# Reading an acidic, loop-edged site on a nucleotidyltransferase domain

The target is a nucleotidyltransferase domain-containing protein from *Prevotella*, possibly one domain of it. Proteins of this family typically transfer a nucleotide onto another molecule.

Target sequence: MTKVITVNTIGLTDAEMLKLVSVLSSQPNIEKSIVYGARAKGTNKKFFDVVMTLVGSRLTRHDLNHAVMFIDDILLPYEFDLSLYSSLKNEILLEHIDRVGKLIYKA

The binder is a minibinder of 83 residues, built from helices.

Starting binder sequence: SRAARRRFVAEFKRLVSKMSKKQREKGARILAKLQPSFARIVELARKNPGAANRFLDKVARKLGLKSPEEREEFIERLRKALQ

The two are predicted to dock like this:
């Protein structure tokens, strides 16, 4: 079982990435975490926003809320926008995530 | 910069020293959590002041500052230290 995949192109330092992945790996129902959207383009307007979707067949809204709380608690200087992949209905968005999303964690 | 980091840490400690024992303990833990990101926090304050205010408001809330006036004063002082 692969526990951690680190992608260094989303604008976090290595230390910040390790803290984020530590939180994600502590949540048993998270199978994958994928970063997507304009954040990867490196614009100053969105420099601090990290848009991330969580993948897992057993993930619930409770799990999502817990992940949000734990990420908030590690006090990284970014604004995280978390969603459940299973709740995303926009086919164009889903194809974008599947094609160019950056996998930052896999259980 | 190292100078902004030193000013931020000094001001953070000064503000927290006037708080309850429980808040001072939280302050020590919060400072430890911020340490790996100080360079990013300085950059955030310069490039996006609004986002820096929101981040420092989060810090203030985790310290237990209950009133908006206390949080605003905390934010203002720490923003000044980051300049």

Everything here, structures and outcomes alike, is computed; nothing has been measured in a laboratory.

The site combines charge and grease. Target Asp72 and Asp73 form an acidic patch at a helix end. The loop after them, Leu75 to Tyr78, is mostly hydrophobic, and Glu79 follows on a strand. Glu16 and Lys19 lie on another helix nearby. The binder meets this surface with helices 2, 3 and 4. Each trial below is compared with the template, the best design so far.

## Trial 1: Lys62His

Does Lys62His make this binder stickier to the target? Binder Lys62, on helix 4, forms salt bridges with target Asp72 and Asp73 and lies against Leu75.

Yes, it is predicted to be stickier, and His62 joins the template. The new ring rests against Asp72, Asp73 and Leu75, but the salt bridges are gone, and binder Leu34 loses Leu75. The contact changes don't clearly explain the gain; perhaps an aromatic ring suits this mix of acid and grease.

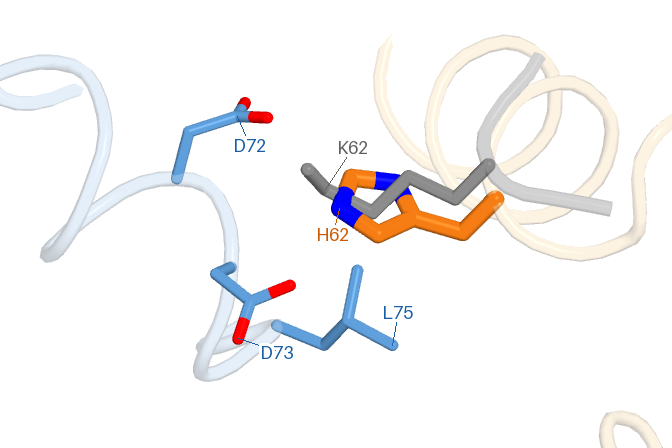
Lys62His, with the old side chain in gray, the new one in orange and target Asp72, Asp73 and Leu75 in blue. Each close-up shows one of several predicted models, with close polar atoms joined by dashes; the text follows the consensus of the predictions, so the two can differ.

## Trial 2: Lys58Arg

If Lys58Arg were adopted, would it be worth keeping for binding purposes? Lys58, one helical turn before His62, pairs with target Asp72 and lies along Leu75.

Yes, predicted binding improves with it, and Arg58 is carried forward. It keeps the salt bridge with Asp72 and adds side-chain hydrogen bonds to the backbone of Leu76 and Tyr78. Arginine can hold several polar partners at once, which probably helps where an acid sits beside exposed loop backbone.

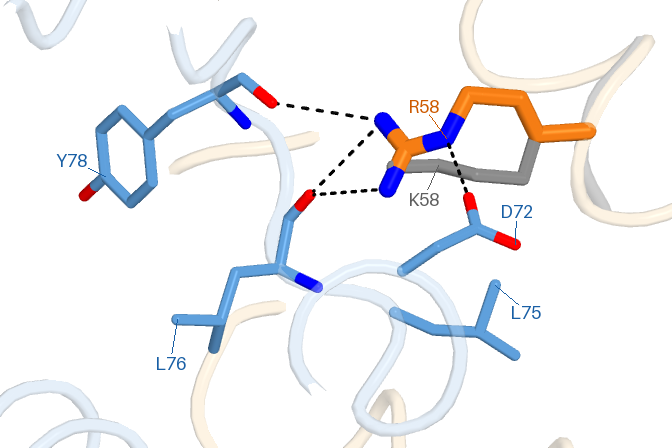
Lys58Arg beside target Asp72, Leu75, Leu76 and Tyr78.

## Trial 3: Ala51Leu

Judge the Ala51Leu variant: does binding to the target drop? Ala51, near the start of helix 4, only just comes near target Glu79.

Yes, the model expects it to drop, so the template stays as it was. Leu51 now lies against Glu79, while binder Asn48 loses its contact with target Phe48. His62 gains contact with Asp72, evidently without making up the difference. A likely reason is that a greasy side chain is a poor partner for a charged one.

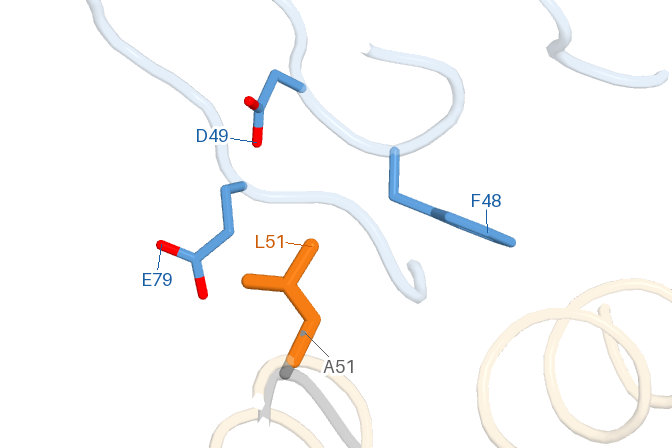
Ala51Leu near target Phe48, Asp49 and Glu79.

## Trial 4: Arg54Asn

Does Arg54Asn improve complementarity at the interface with the target? Arg54, on helix 4, forms a salt bridge with target Glu79.

No, predicted binding worsens, and Arg54 stays. Asn54 still reaches Glu79 through a hydrogen bond, and Leu34 regains Leu75. Asparagine carries no charge, so the probable cost is the lost attraction between opposite charges.

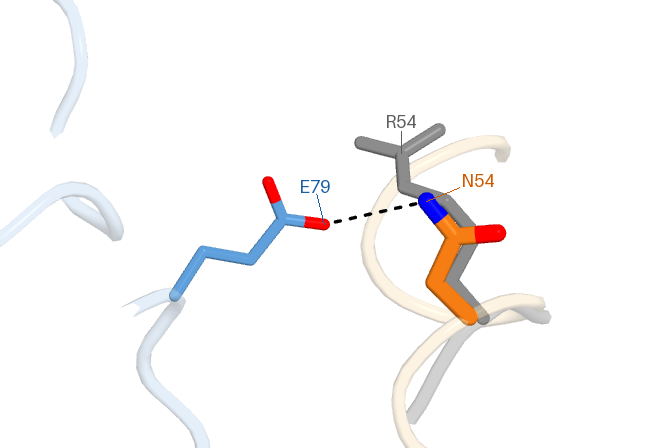
Arg54Asn facing target Glu79.

## Trial 5: Val9Thr

Does Val9Thr make this binder stickier to the target? Val9 is on helix 1 and has no lasting contact with the target.

No, it is predicted to be about equally sticky, and the template is unchanged. Thr9 has no lasting target contact either. A small change in polarity away from the interface probably has little to act on.

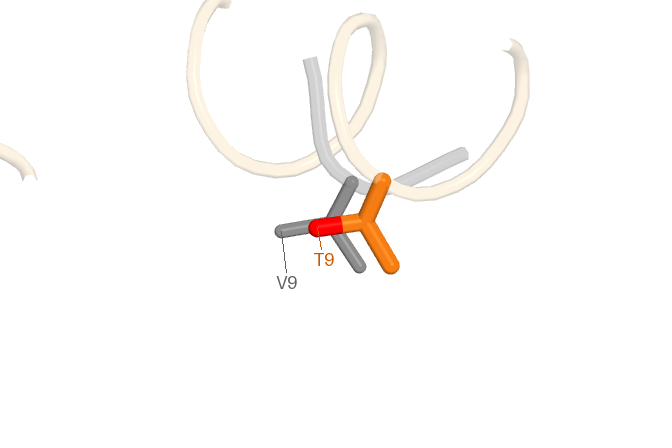
Val9Thr, with no target residue close enough to be drawn.

## Trial 6: Leu44Glu/Arg58Lys

If Leu44Glu/Arg58Lys were adopted, would it be worth keeping for binding purposes? Leu44, on helix 3, touches target Phe48. Arg58 holds Asp72 and the loop backbone, and the second change returns it to the starting lysine.

No, predicted binding declines sharply, and neither change is kept. Glu44 finds no lasting partner. Lys58 keeps its hydrogen bonds to the backbone of Leu76 and Tyr78 and lies against Asp72 and Leu75, but loses the salt bridge. Nearby, Arg54 trades Glu79 for Phe47, and Asn48 loses Phe48. Arg61 and His62 pick up new polar contacts at Asp72. The two changes came together, so the blame can't be divided.

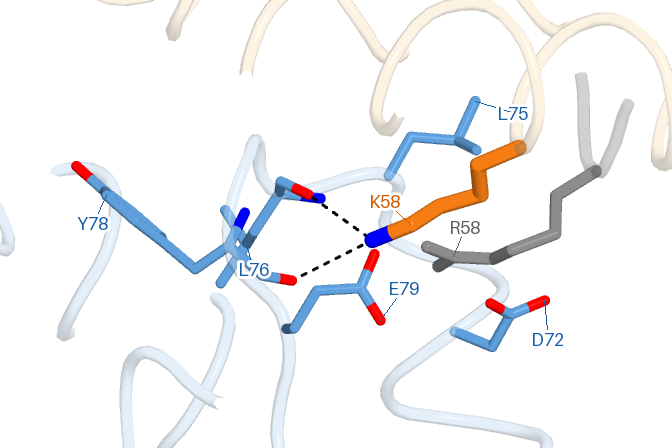
The Arg58Lys part of the pair, with target Asp72, Leu75, Leu76, Tyr78 and Glu79.

## Trial 7: Lys47Glu

Judge the Lys47Glu variant: does binding to the target drop? Binder Lys47, at the end of helix 3, lies against target Phe47.

No, it is predicted to hold steady, and the template keeps Lys47. Glu47 leaves Phe47 and comes only marginally near target Lys46, while His62 gains contact with Asp72. This edge of the interface seems to tolerate a reversal of charge.

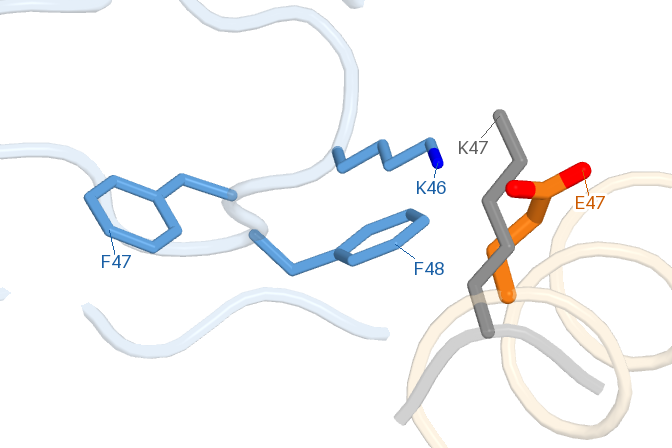
Lys47Glu near target Lys46, Phe47 and Phe48.

## Trial 8: Ser37Met/Leu44Asp

Does Ser37Met/Leu44Asp improve complementarity at the interface with the target? Ser37, in the loop before helix 3, hydrogen-bonds to target Glu16 and touches Pro77. Leu44 touches Phe48.

No, predicted binding worsens by a wide margin, and both changes are dropped. The model can't place this variant reliably on the target, so there are no new contacts to interpret, and nothing separates the effect of one change from the other.

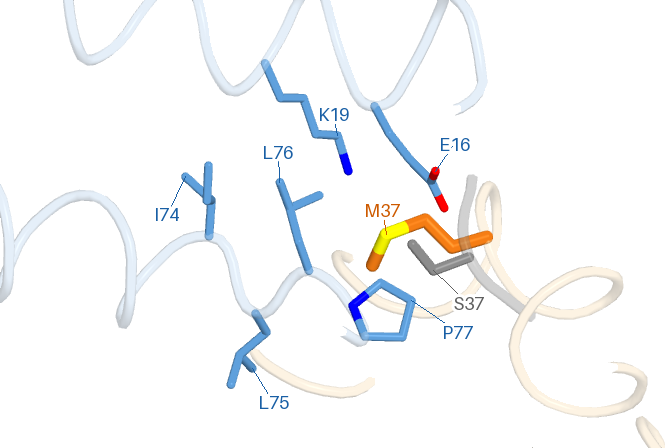
The Ser37Met part of the pair, with target Glu16, Lys19, Ile74, Leu75, Leu76 and Pro77.

## Trial 9: Phe38Trp/Val42Leu

Does Phe38Trp/Val42Leu make this binder stickier to the target? Both residues are on helix 3, and neither has a lasting contact with the target.

Yes, it is predicted to be stickier, and both changes enter the template. Trp38 and Leu42 still don't touch the target, but their neighbors do so differently. Lys33 gains Ile74, Pro36 gains Lys19, and Arg40 gains a salt bridge with Asp49. In exchange, Arg40 gives up hydrogen bonds to Gly11 backbone and Tyr78, and Leu44 loses Phe48. The benefit is probably indirect, with larger hydrophobic side chains altering how the binder supports its surface. The pair shares the credit.

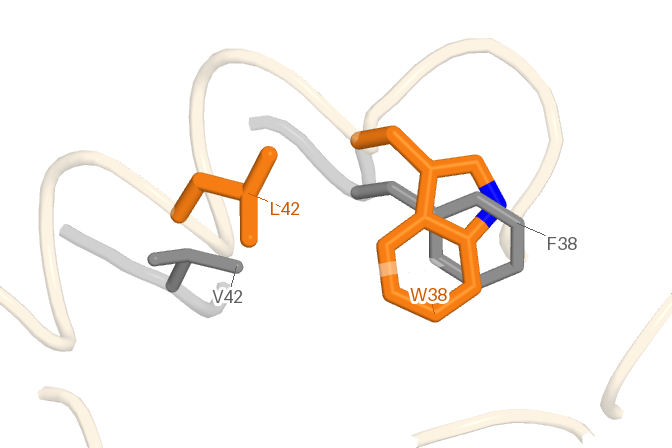
Phe38Trp and Val42Leu, with no target residue close enough to be drawn.

## Trial 10: Arg40Gln/Arg58Leu

If Arg40Gln/Arg58Leu were adopted, would it be worth keeping for binding purposes? Arg40 pairs with target Asp49, hydrogen-bonds to Pro77 backbone and lies against Pro77 and Tyr78. Arg58 holds Asp72 and the backbone of Leu76 and Tyr78.

No, binding is predicted to decline steeply, and both arginines stay. Again the model offers no trustworthy placement, so the new contacts can't be read. Two positive charges disappear beside an acidic surface, which plausibly hurts, but their shares are unknown.

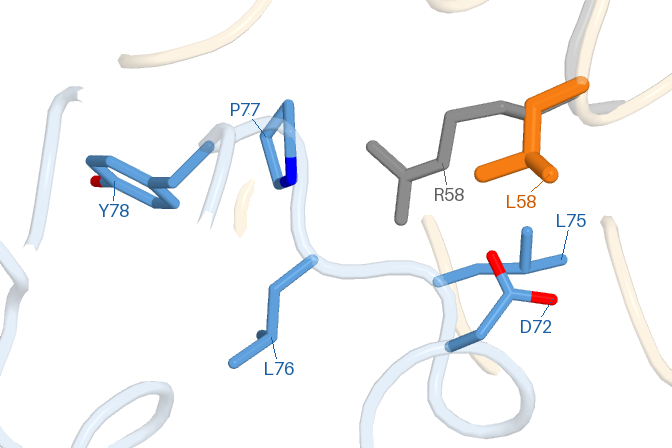
The Arg58Leu part of the pair, laid onto the earlier design's pose, with target Asp72, Leu75, Leu76, Pro77 and Tyr78.

## Trial 11: Arg58Asn

Judge the Arg58Asn variant: does binding to the target drop? This tests position 58 alone, where Arg58 joins Asp72 to the loop backbone.

Yes, a large drop is predicted, and Arg58 stays. Asn58 keeps just one hydrogen bond, to Asp72 backbone. Lys33 loses Ile74, Pro36 loses Lys19, and Arg40 swaps Asp49 for Gly11 backbone and Tyr78. Asparagine is shorter and uncharged, so it probably can't replace arginine's combined contacts.

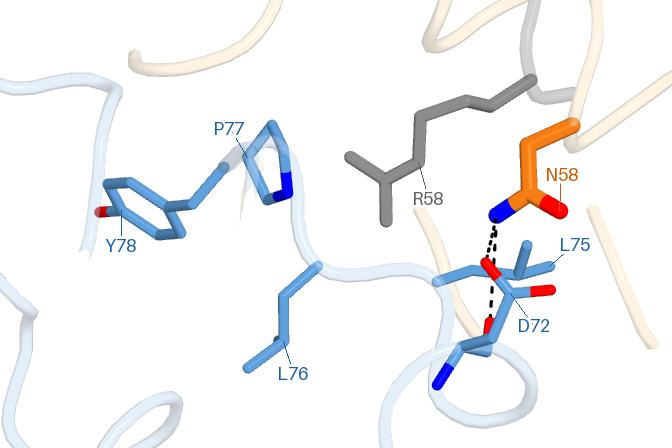
Arg58Asn with target Asp72, Leu75, Leu76, Pro77 and Tyr78.

## Trial 12: Arg40Glu

Does Arg40Glu improve complementarity at the interface with the target? The change reverses the charge of a residue paired with Asp49 and resting on Pro77 and Tyr78.

No, binding is predicted to worsen greatly, and the template holds. Glu40 lies against Thr13 and Glu16, placing two negative charges close together. Their repulsion is a likely cause. New contacts from Glu43 to Lys46 and from binder Lys47 to Phe47 don't rescue the design.

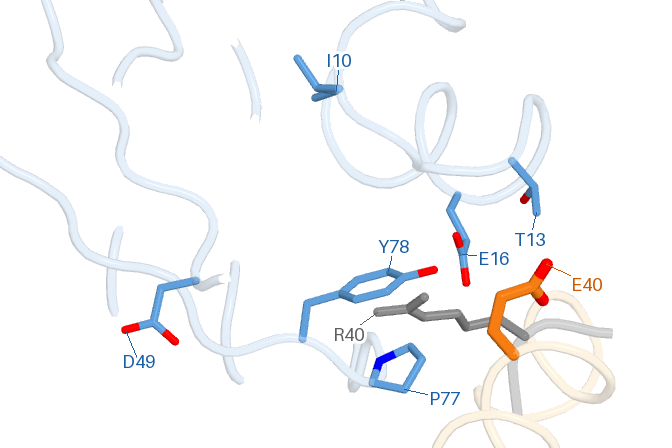
Arg40Glu with target Ile10, Thr13, Glu16, Asp49, Pro77 and Tyr78.

## Trial 13: Arg40Gln

Does Arg40Gln make this binder stickier to the target? Here the same arginine becomes polar but neutral.

No, it is predicted to be less sticky, and Arg40 remains. Gln40 touches Thr13 and Tyr78, but the Asp49 salt bridge and the hydrogen bond to Pro77 backbone are gone. Lys33 also loses Ile74. Missing charge is the simplest explanation.

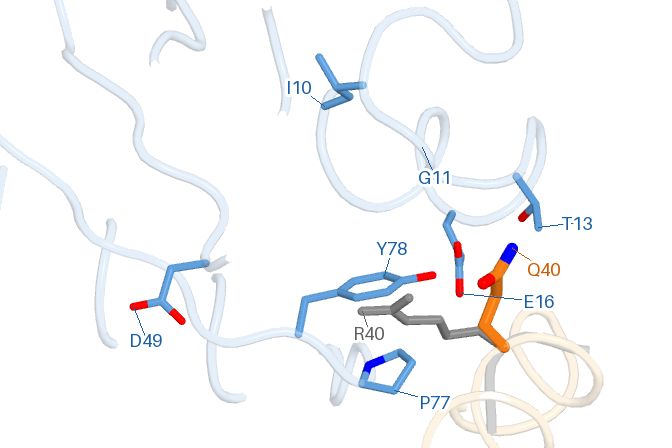
Arg40Gln with target Ile10, Gly11, Thr13, Glu16, Asp49, Pro77 and Tyr78.

## Trial 14: Arg40Leu

If Arg40Leu were adopted, would it be worth keeping for binding purposes? Now the arginine gives way to a purely greasy side chain.

No, predicted binding declines heavily, and the change is not kept. Leu40 touches Phe48, Pro77 and Tyr78, so hydrophobic contact is plentiful. It can't replace the polar links, however, and that is probably what costs the design.

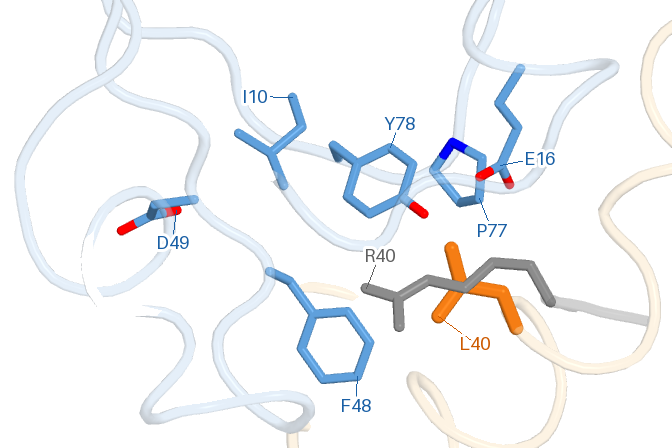
Arg40Leu with target Ile10, Glu16, Phe48, Asp49, Pro77 and Tyr78.

## Trial 15: Lys33Arg

Judge the Lys33Arg variant: does binding to the target drop? Lys33, on helix 2, pairs with Asp73, hydrogen-bonds to its backbone, and lies against Ile74 and Leu75. Its own backbone also hydrogen-bonds to Lys19.

Yes, a drop is predicted, and Lys33 stays. Arg33 keeps every polar link but loses Ile74 and Leu75. Those missing hydrophobic contacts are the likely cost.

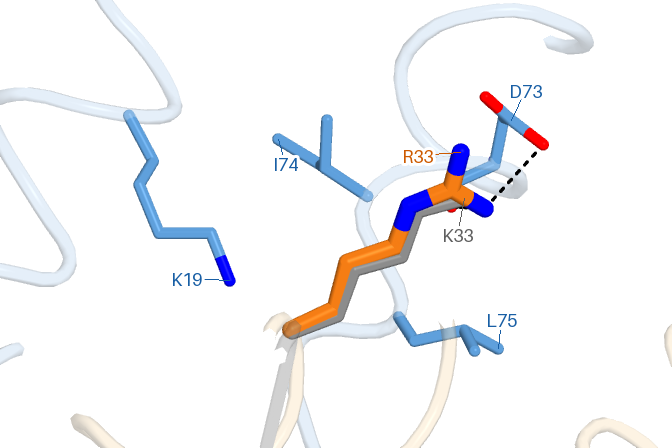
Lys33Arg with target Lys19, Asp73, Ile74 and Leu75.

## Trial 16: Ile41Met/Arg58Leu

Does Ile41Met/Arg58Leu improve complementarity at the interface with the target? Ile41, on helix 3, touches Pro77; Arg58 has its usual polar partners.

No, predicted binding worsens severely, and neither change is adopted. Met41 still touches Pro77. Leu58 reaches Leu75 but loses every polar link, and His62 loses its hydrogen bond to Asp72. Losing the arginine's charge probably matters, though the pair doesn't isolate it.

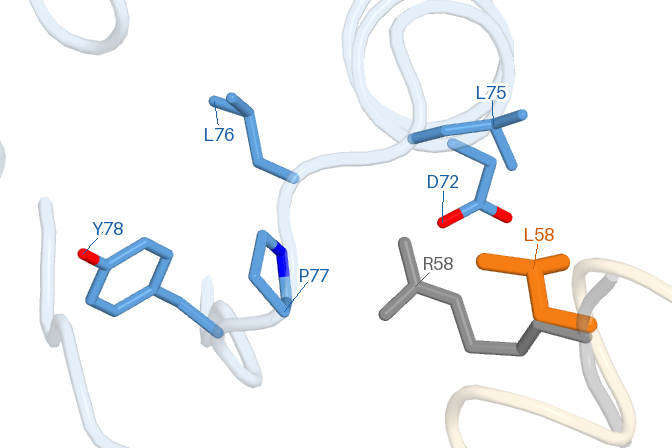
The Arg58Leu part of the pair, with target Asp72, Leu75, Leu76, Pro77 and Tyr78.

## Trial 17: Ser37Asn

Does Ser37Asn make this binder stickier to the target? Ser37 hydrogen-bonds to Glu16 and touches Pro77.

No, it is predicted to be much less sticky, and Ser37 stays. Asn37 keeps Pro77 but loses Glu16, while Lys33 and Pro36 lose Ile74 and Lys19. The bulkier side chain may fit less well here.

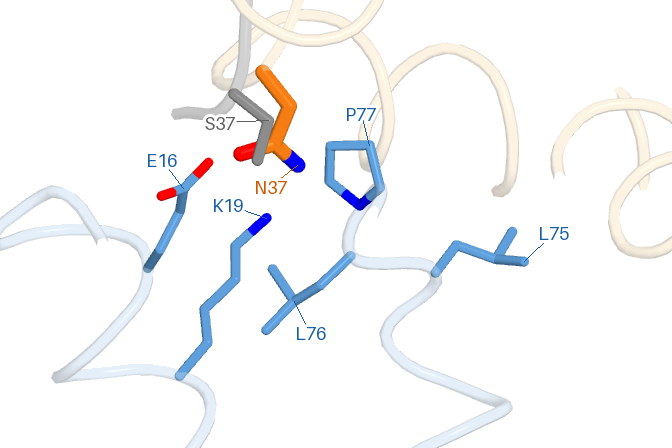
Ser37Asn with target Glu16, Lys19, Leu75, Leu76 and Pro77.

## The best design

The best design is the template from trial 9. It carries Lys62His, Lys58Arg and Phe38Trp/Val42Leu, and is predicted to bind far better than the start.

Final binder sequence: SRAARRRFVAEFKRLVSKMSKKQREKGARILAKLQPSWARILELARKNPGAANRFLDRVARHLGLKSPEEREEFIERLRKALQ

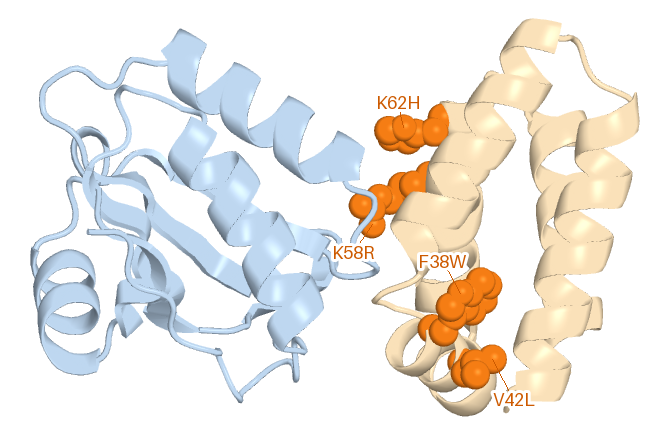
The whole final complex, with the target in pale blue, the binder in pale orange and the side chains that differ from the start as orange spheres.

## What this target wants from a binder

The predictions favor long, positively charged side chains facing the acids. Position 58 favors arginine, which serves Asp72 and the loop backbone together; asparagine does far worse alone, and leucine appears only in failing pairs. Position 40 also favors arginine: glutamine, leucine and glutamate all lose ground. Arg54 suits Glu79 better than asparagine does.

Charge isn't the whole story. Position 33 favors lysine over arginine, apparently because it also covers Ile74 and Leu75. Position 62 favors histidine over lysine, though no other residue is tried there. Position 37 favors small, polar serine over asparagine. Ile30, Ile41 and Phe55 supply grease against Leu75, Leu76 and Pro77, but only Ile41 is varied, and never alone.

Support behind the interface counts too, as Trp38 and Leu42 suggest together. The predictions advise against acids near Glu16, leucine against Glu79, and neutral replacements for the key arginines. Acids at position 44 look risky, but they appear only in pairs, so that warning stays tentative.